A binder for this site on a nuclear transport factor 2 family protein from Actinomycetes has to cover alanines, prolines and aromatic rings that lie close to charged arginines. All structures and binding effects described here are computed estimates, presumably reasonable, and none was measured.

Target: MNAQQLFDAWVQAVLVKDTDAMADLYCEDGEHHFSFRDGAPFIKGREAIRAHLAATFGASPFTFQRLSACTVHRTTDPDTIIVECTFEGAAPGGAPFNPSYVEVLTARDGRIARVRDYENLAYRAGRQTPAADAAPAAPSA

Starting binder: GKKKEEEKREEITPEELVMEFVEEDIEDLEEFFEEELEDVDDEEAIEEAMEYLEEAIEAMEKAAKKAIKAYEKAEKEAEKEER

This is the structural model for those sequences.
């Protein structure tokens, strides 16, 4: 798969919380960088990434329904794309959760060699309150 | 060695990173439930919501511990192959 196809597959796996499918898109020695976190930490290795995704996506009660905005930029490196994107999602009570990212994705041998993930961390601090019309919904596990 | 004083940089391990993400999700989830229950007077609805919240937090914490075990196992296997 090229970089665009890898990004599309990664999104589809996110939307159904298939964290094994997400991890399988990475090279065995692939890296995932959290570039706006303190110290710009990263996880190296498909199996370490698999474990991280299971904990942070698989076990999370937050869900995503679709990619609500997406702009893909090609670069002078044919194996690297930059994606500006926003997901449309929800907390377990139905309250909206729509995080935005810039993702720099580099492909190698048909898999993800590296992602640099620039999450809009300010969004989480500014989220809206739940709708006013109901008792709380029962969340799913 | 007098040169070590200049490197005062925190390195975040994969174990610390997964805990940071999970703790943030727990805090967000607690805030969402607190806001959702703010105007609710139905004691049964509140108890049901709090029970679900506790179960969700337990599941997230369990998954984080499982990820930490996986990181430790992968590190040990990599060390054995270098020898």
């Amino acid at each position: 798969m090229n970089a665009q196809q890898l990004f599309d597959a990664w999104v589809q796996a996110v939307l159904v919380k298939d964290t094994d499918a997400m991890a399988d898109l990475y090279c065995e020695d692939g890296e995932h960088h959290f570039s706006f976190r303190d110290g710009a930490p990263f996880i190296k290795g498909r199996e370490a990434i698999r474990a991280h995704l299971a904990a942070t996506f698989g076990a999370s009660p937050f869900t995503f329904q679709r990619l609500s905005a997406c702009t893909v930029h090609r670069t002078t490196d044919p194996d690297t794309i930059i994606v500006e994107c926003t997901f449309e999602g929800a907390a377990p009570g139905g309250a909206p959760f729509n995080p935005s990212y810039v993702e720099v994705l580099t492909a190698r041998d048909g898999r993800i060699a590296r992602v640099r993930d620039y999450e809009n961390l300010a969004y989480r601090a500014g989220r809206q309150t739940p709708a006013a019309d109901a008792a709380p919904a029962a969340p799913s596990a | 060695g007098k040169k070590k004083e200049e490197e005062k940089r925190e390195e975040i391990t994969p174990e610390e990173l997964v805990m940071e993400f999970v703790e943030e999700d727990i805090e967000d989830l607690e805030e969402f439930f607190e806001e959702e229950l703010e105007d609710v007077d139905d004691e049964e609805a509140i108890e049901e919501a709090m029970e679900y919240l506790e179960e969700a937090i337990e599941a997230m914490e369990k998954a984080a511990k499982k990820a930490i075990k996986a990181y430790e196992k992968a590190e040990k296997e990599a060390e054995k192959e270098e020898r």

The binder, an 83-residue miniprotein, met the target mainly through its second and third helices. Mutated residues are always the binder's.

Round 1 introduced F21V in the second helix, where the ring had rested against target F34, R37, H52 and T56. Predicted binding improved, and this became the best design so far. Valine kept H52 and T56, while binder E20 gained a salt bridge to target R37. The smaller side chain may have left the arginine room to pair.

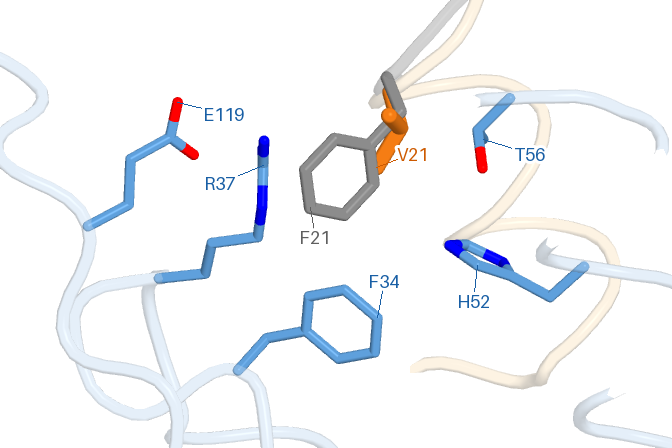
F21V beside target F34, R37, H52 and T56, with the old side chain gray, the new one orange and target residues blue. The close-ups each come from a single predicted structure, whose polar contacts are dashed; the text follows the consensus of the predictions, so the two can differ.

Round 2 combined F32M and F33I, replacing rings that touched target A91, P92 and A95, and P92 alone, respectively. The modelled grip loosened sharply, and the pair was dropped. M32 reached target F62, A91, F97 and R127, but I33 found no lasting partner. Uncovering P92 may have been costly, though neither mutation was isolated.

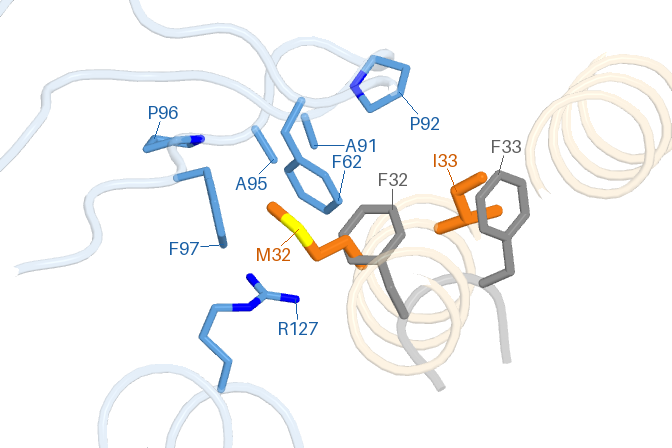
F32M and F33I near target F62, A91, P92 and A95.

Round 3 brought E5L, D28L and A64L. E5 had no regular partner, D28 contacted target F62 and paired with R124, and A64 grazed target A55. The modelled complex seemed more tightly bound, and all three were kept. L28 lay against target R127, L5 and L64 added no contacts, and binder Y71 gained a hydrogen bond to the backbone of target A48. Leucine may suit the partly nonpolar surroundings of position 28, but the credit cannot be divided.

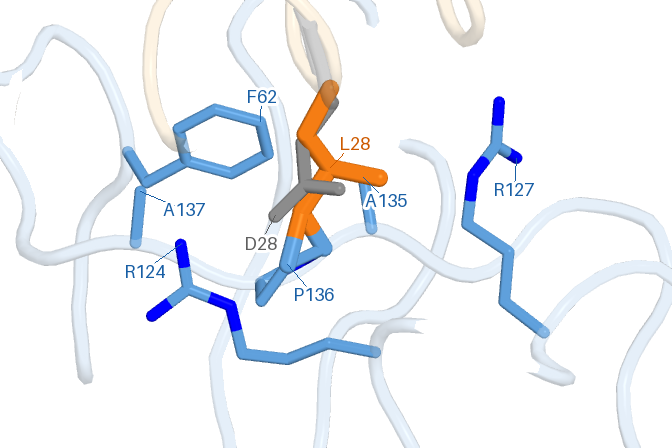
D28L near target F62, R124 and R127.

Round 4 tested K4R, F33I and E35D, at positions that respectively brushed target D38, touched P92 and formed a salt bridge with R127. Computed binding was essentially unaltered, and the set was not kept. None of the new residues held a contact, suggesting that the old ones were dispensable here.

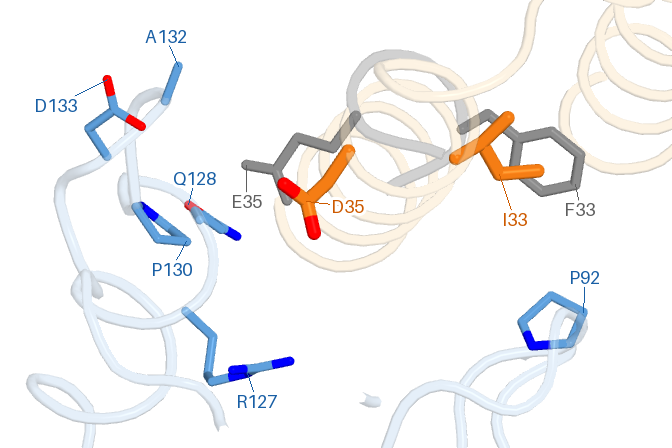
E35D and F33I near target P92 and R127.

Round 5 paired K4V with P14L; K4 had skimmed target D38, and P14 had no stable contact. Predicted binding persisted about unchanged, so neither was adopted. V4 had no partner and L14 met target I43, while binder A67 lost target A51, perhaps offsetting that gain.

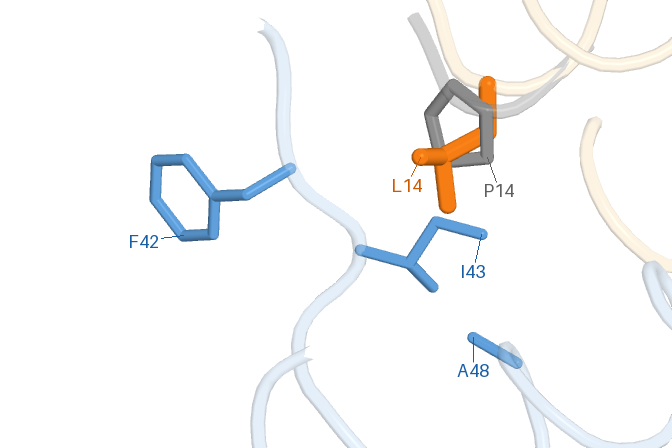
P14L near target F42, I43 and A48.

Round 6 made R9Q, F32L and A67V, whose original residues touched target G39, A91 and A95, and A51, respectively. The predicted grip loosened greatly, and the variant was discarded. Q9 was unengaged, L32 met target F62, A95 and R127, and V67 met A51 and A55. Binder E24 lost its bridge to target R124. Valine may have crowded the target helix, although the contacts do not establish this.

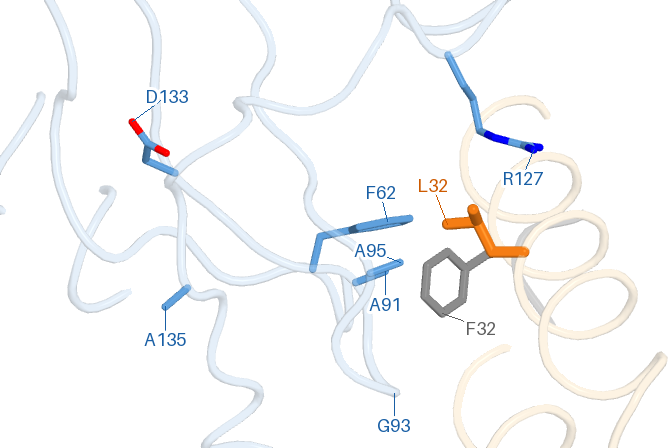
F32L near target F62, A91, A95 and R127.

Round 7 tried D25E, lengthening an acid that paired with target R124. The modelled complex seemed about as tightly bound, and D25 stayed. E25 instead hydrogen-bonded to target S60 and touched F62. Binder E24 also lost R124, while binder E31 gained a hydrogen bond to target Q128, so new polar contacts may have compensated.

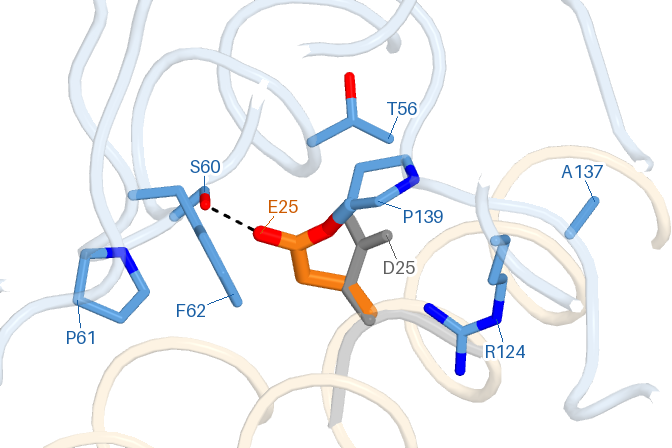
D25E near target S60, F62 and R124.

Round 8 combined V21S, E31I and A67L. V21 had sat against target H52 and T56, E31 had grazed R127, and A67 had touched A51. Computed binding was far weaker, and all were rejected. The binder could not be placed reliably, so new contacts were unknown. Lost nonpolar surface at 21 and added bulk at 67 were plausible causes.

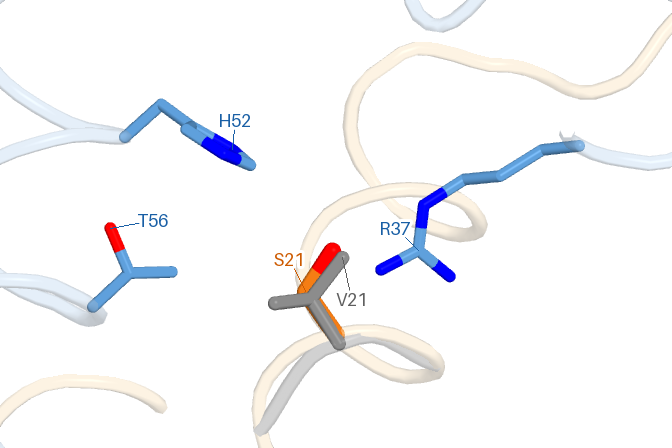
V21S near target R37, H52 and T56.

Round 9 joined R9Q to F32V, altering the contacts with target G39 and with A91 and A95, respectively. Predicted binding remained much the same, and neither was retained. Q9 had no partner, and V32 touched target F62 and A91. A ring at 32 thus seemed unnecessary, and suspicion for round 6 shifted toward A67V, without clearing F32L.

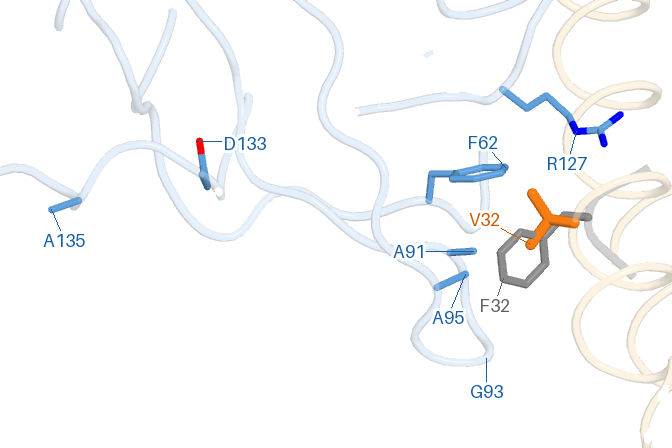
F32V near target F62, A91 and A95.

Round 10 introduced R9A and E35A, removing side chains that met target G39 and R127. The modelled grip neither tightened nor loosened appreciably, and the pair was set aside. The binder shifted, with A9 brushing target F42 and A35 touching G126. Binder E20 and E24 lost bridges to target R37 and R124, respectively, while binder D25 picked up R37, suggesting that these acids could trade roles.

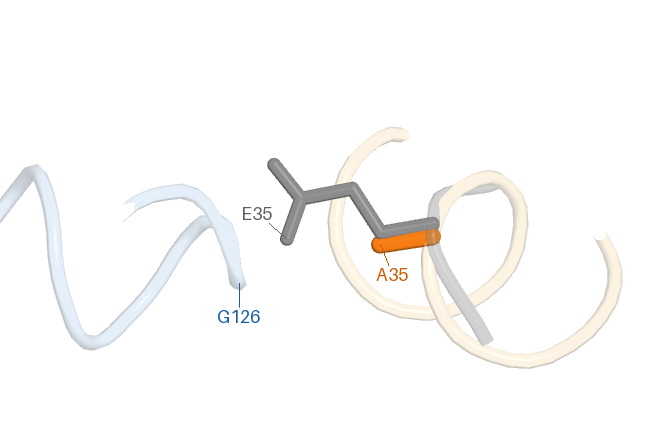
E35A near target G126, with the old binder laid onto the new pose.

Round 11 tested D25A and E35D, at acids paired with target R124 and R127, respectively. The modelled complex seemed much more loosely bound, and both were dropped. A25 only grazed target A137, D35 had no partner, and binder L28 lost target R127. Because E35D had been tolerated in round 4, losing the acid at 25 was the likelier cause.

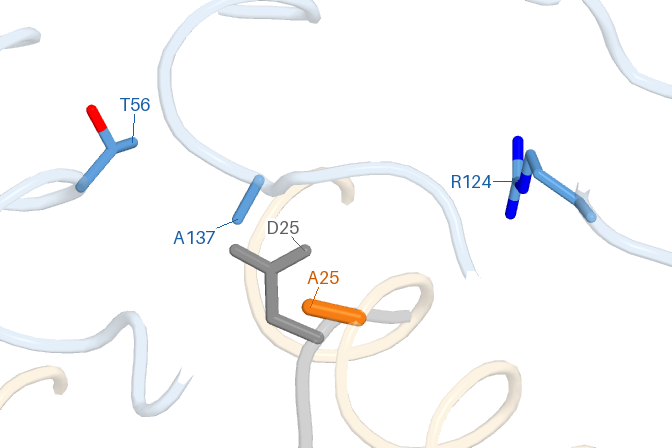
D25A near target T56, R124 and A137.

Round 12 made V22H and F32Y, where valine had touched target A55 and phenylalanine A91 and A95. Computed binding was about the same, and neither was kept. H22 lost its contact, and binder E24 lost target R124. Y32 added target F62, F97, R127 and a hydrogen bond to the P96 backbone, so gains and losses might have cancelled.

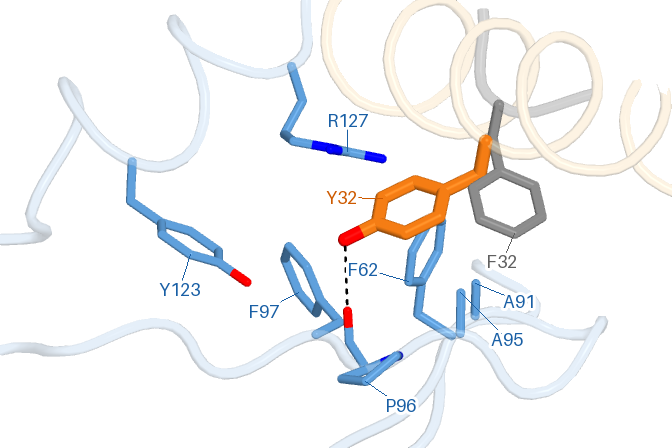
F32Y near target F62, A91, A95, P96 and F97.

Round 13 examined F32Y alone, again replacing the ring beside target A91 and A95. Predicted binding persisted roughly unchanged, and F32 remained. Tyrosine repeated its contacts and also hydrogen-bonded to target R127. The cost of stripping water from its hydroxyl may have absorbed the benefit.

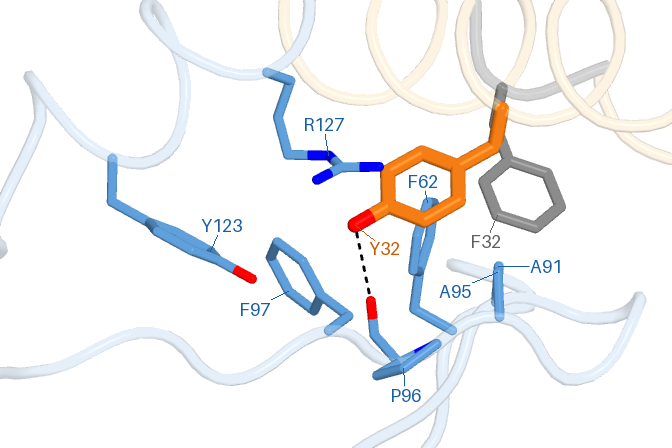
F32Y near target A91, A95, P96 and R127.

Round 14 paired E31R with A74L; E31 had only brushed target R127, and A74 had no lasting contact. The predicted grip tightened, making this the best design so far. R31 hydrogen-bonded to the backbone of target R124, and L74 settled against target E47 and A48. Binder L28 and E35 lost target R127, and binder F33 lost P92. Either longer side chain could have helped by reaching new surface.

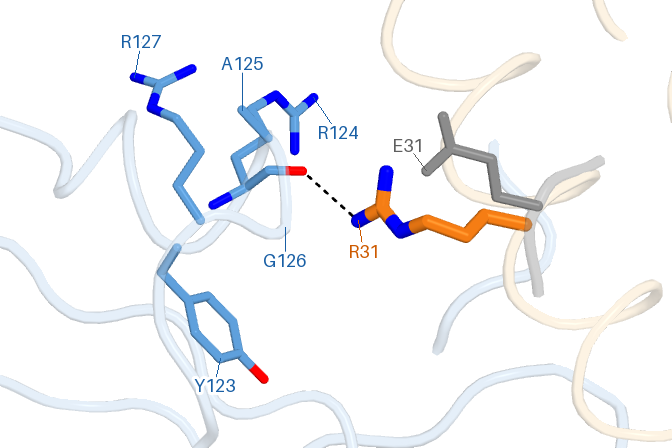
E31R near target Y123 through R127.

Round 15 introduced E24R and A63Q. E24 had bridged target R37 and R124, and A63 had lightly touched A54, A55 and A59. The modelled complex seemed far more loosely bound, and the pair was rejected. Q63 contacted target A55 and A59, while R24 brought positive charge close to R37. Repulsion was the likely, though unisolated, cause.

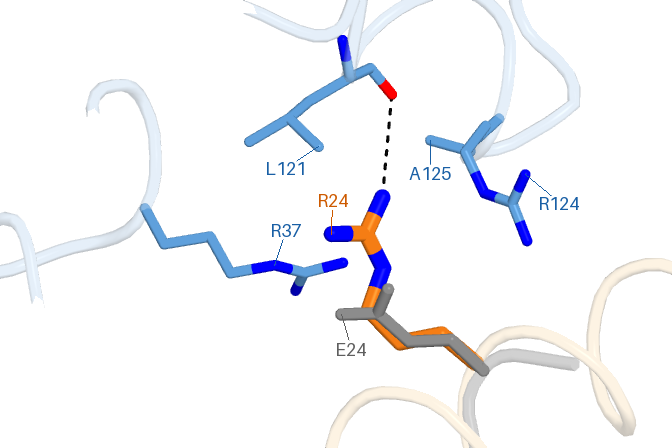
E24R near target R37 and R124.

Round 16 tried E7Q and R9P, at positions then without regular target partners. Computed binding was practically unaltered, and neither was adopted. Binder F33 regained target P92, but both new residues remained unengaged, which probably explained their small effect.

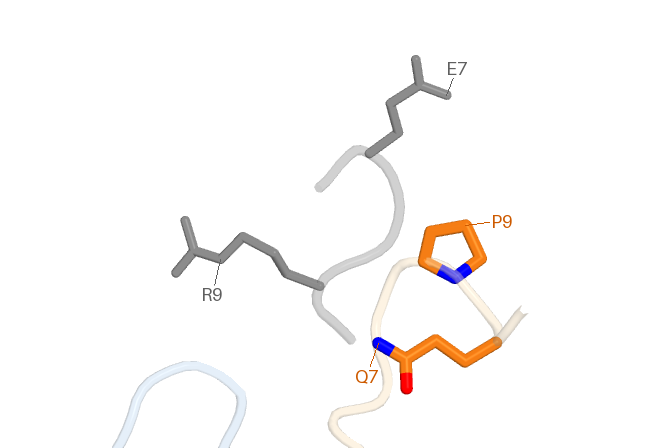
R9P and E7Q, with the old binder laid onto the new pose and no target residue close enough to draw.

Round 17 combined E20Y, V22N and E24Y. E20 had paired with target R37, V22 had touched A55, and E24 had bridged R37 and R124. Predicted binding deteriorated severely, and the set was discarded. No dependable binding arrangement emerged. Removing both acids that faced R37 was a plausible cause, although V22N could have contributed.

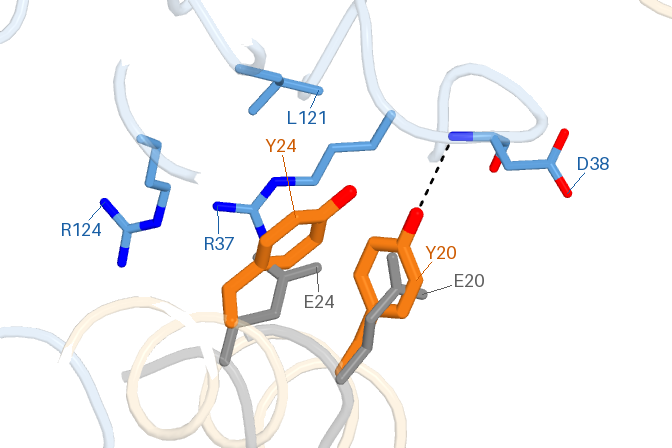
E24Y and E20Y near target R37 and R124.

The best design overall came from round 14 and carried E5L, F21V, D28L, E31R, A64L and A74L. Its interface was confidently modelled, and its predicted binding far exceeded that of the starting binder.

Final binder: GKKKLEEKREEITPEELVMEVVEEDIELLERFFEEELEDVDDEEAIEEAMEYLEEAIEAMEKALKKAIKAYEKLEKEAEKEER

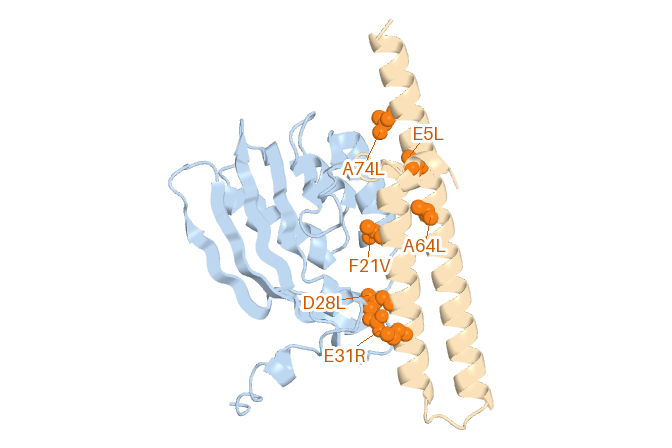
The final complex, with the target pale blue, the binder pale orange and side chains that differ from the start as orange spheres.

For this target, the predictions favored acids at binder positions 20, 24 and 25, facing target R37 and R124, and valine over phenylalanine at 21, against H52 and T56. Binder L28, L29 and F32 covered the nonpolar patch around target F62, with valine or tyrosine also tolerated at 32. Binder L17 met target F34, P41 and I43, while binder M60, A67 and Y71 lined the stretch from target A48 to P61. Arginine at 31 and leucine at 74 were favored together. The changes to avoid, all inferred from combined mutations, were positive charge at 24, removal of the acids, serine at 21, larger residues at 67 and possibly methionine or leucine at 32.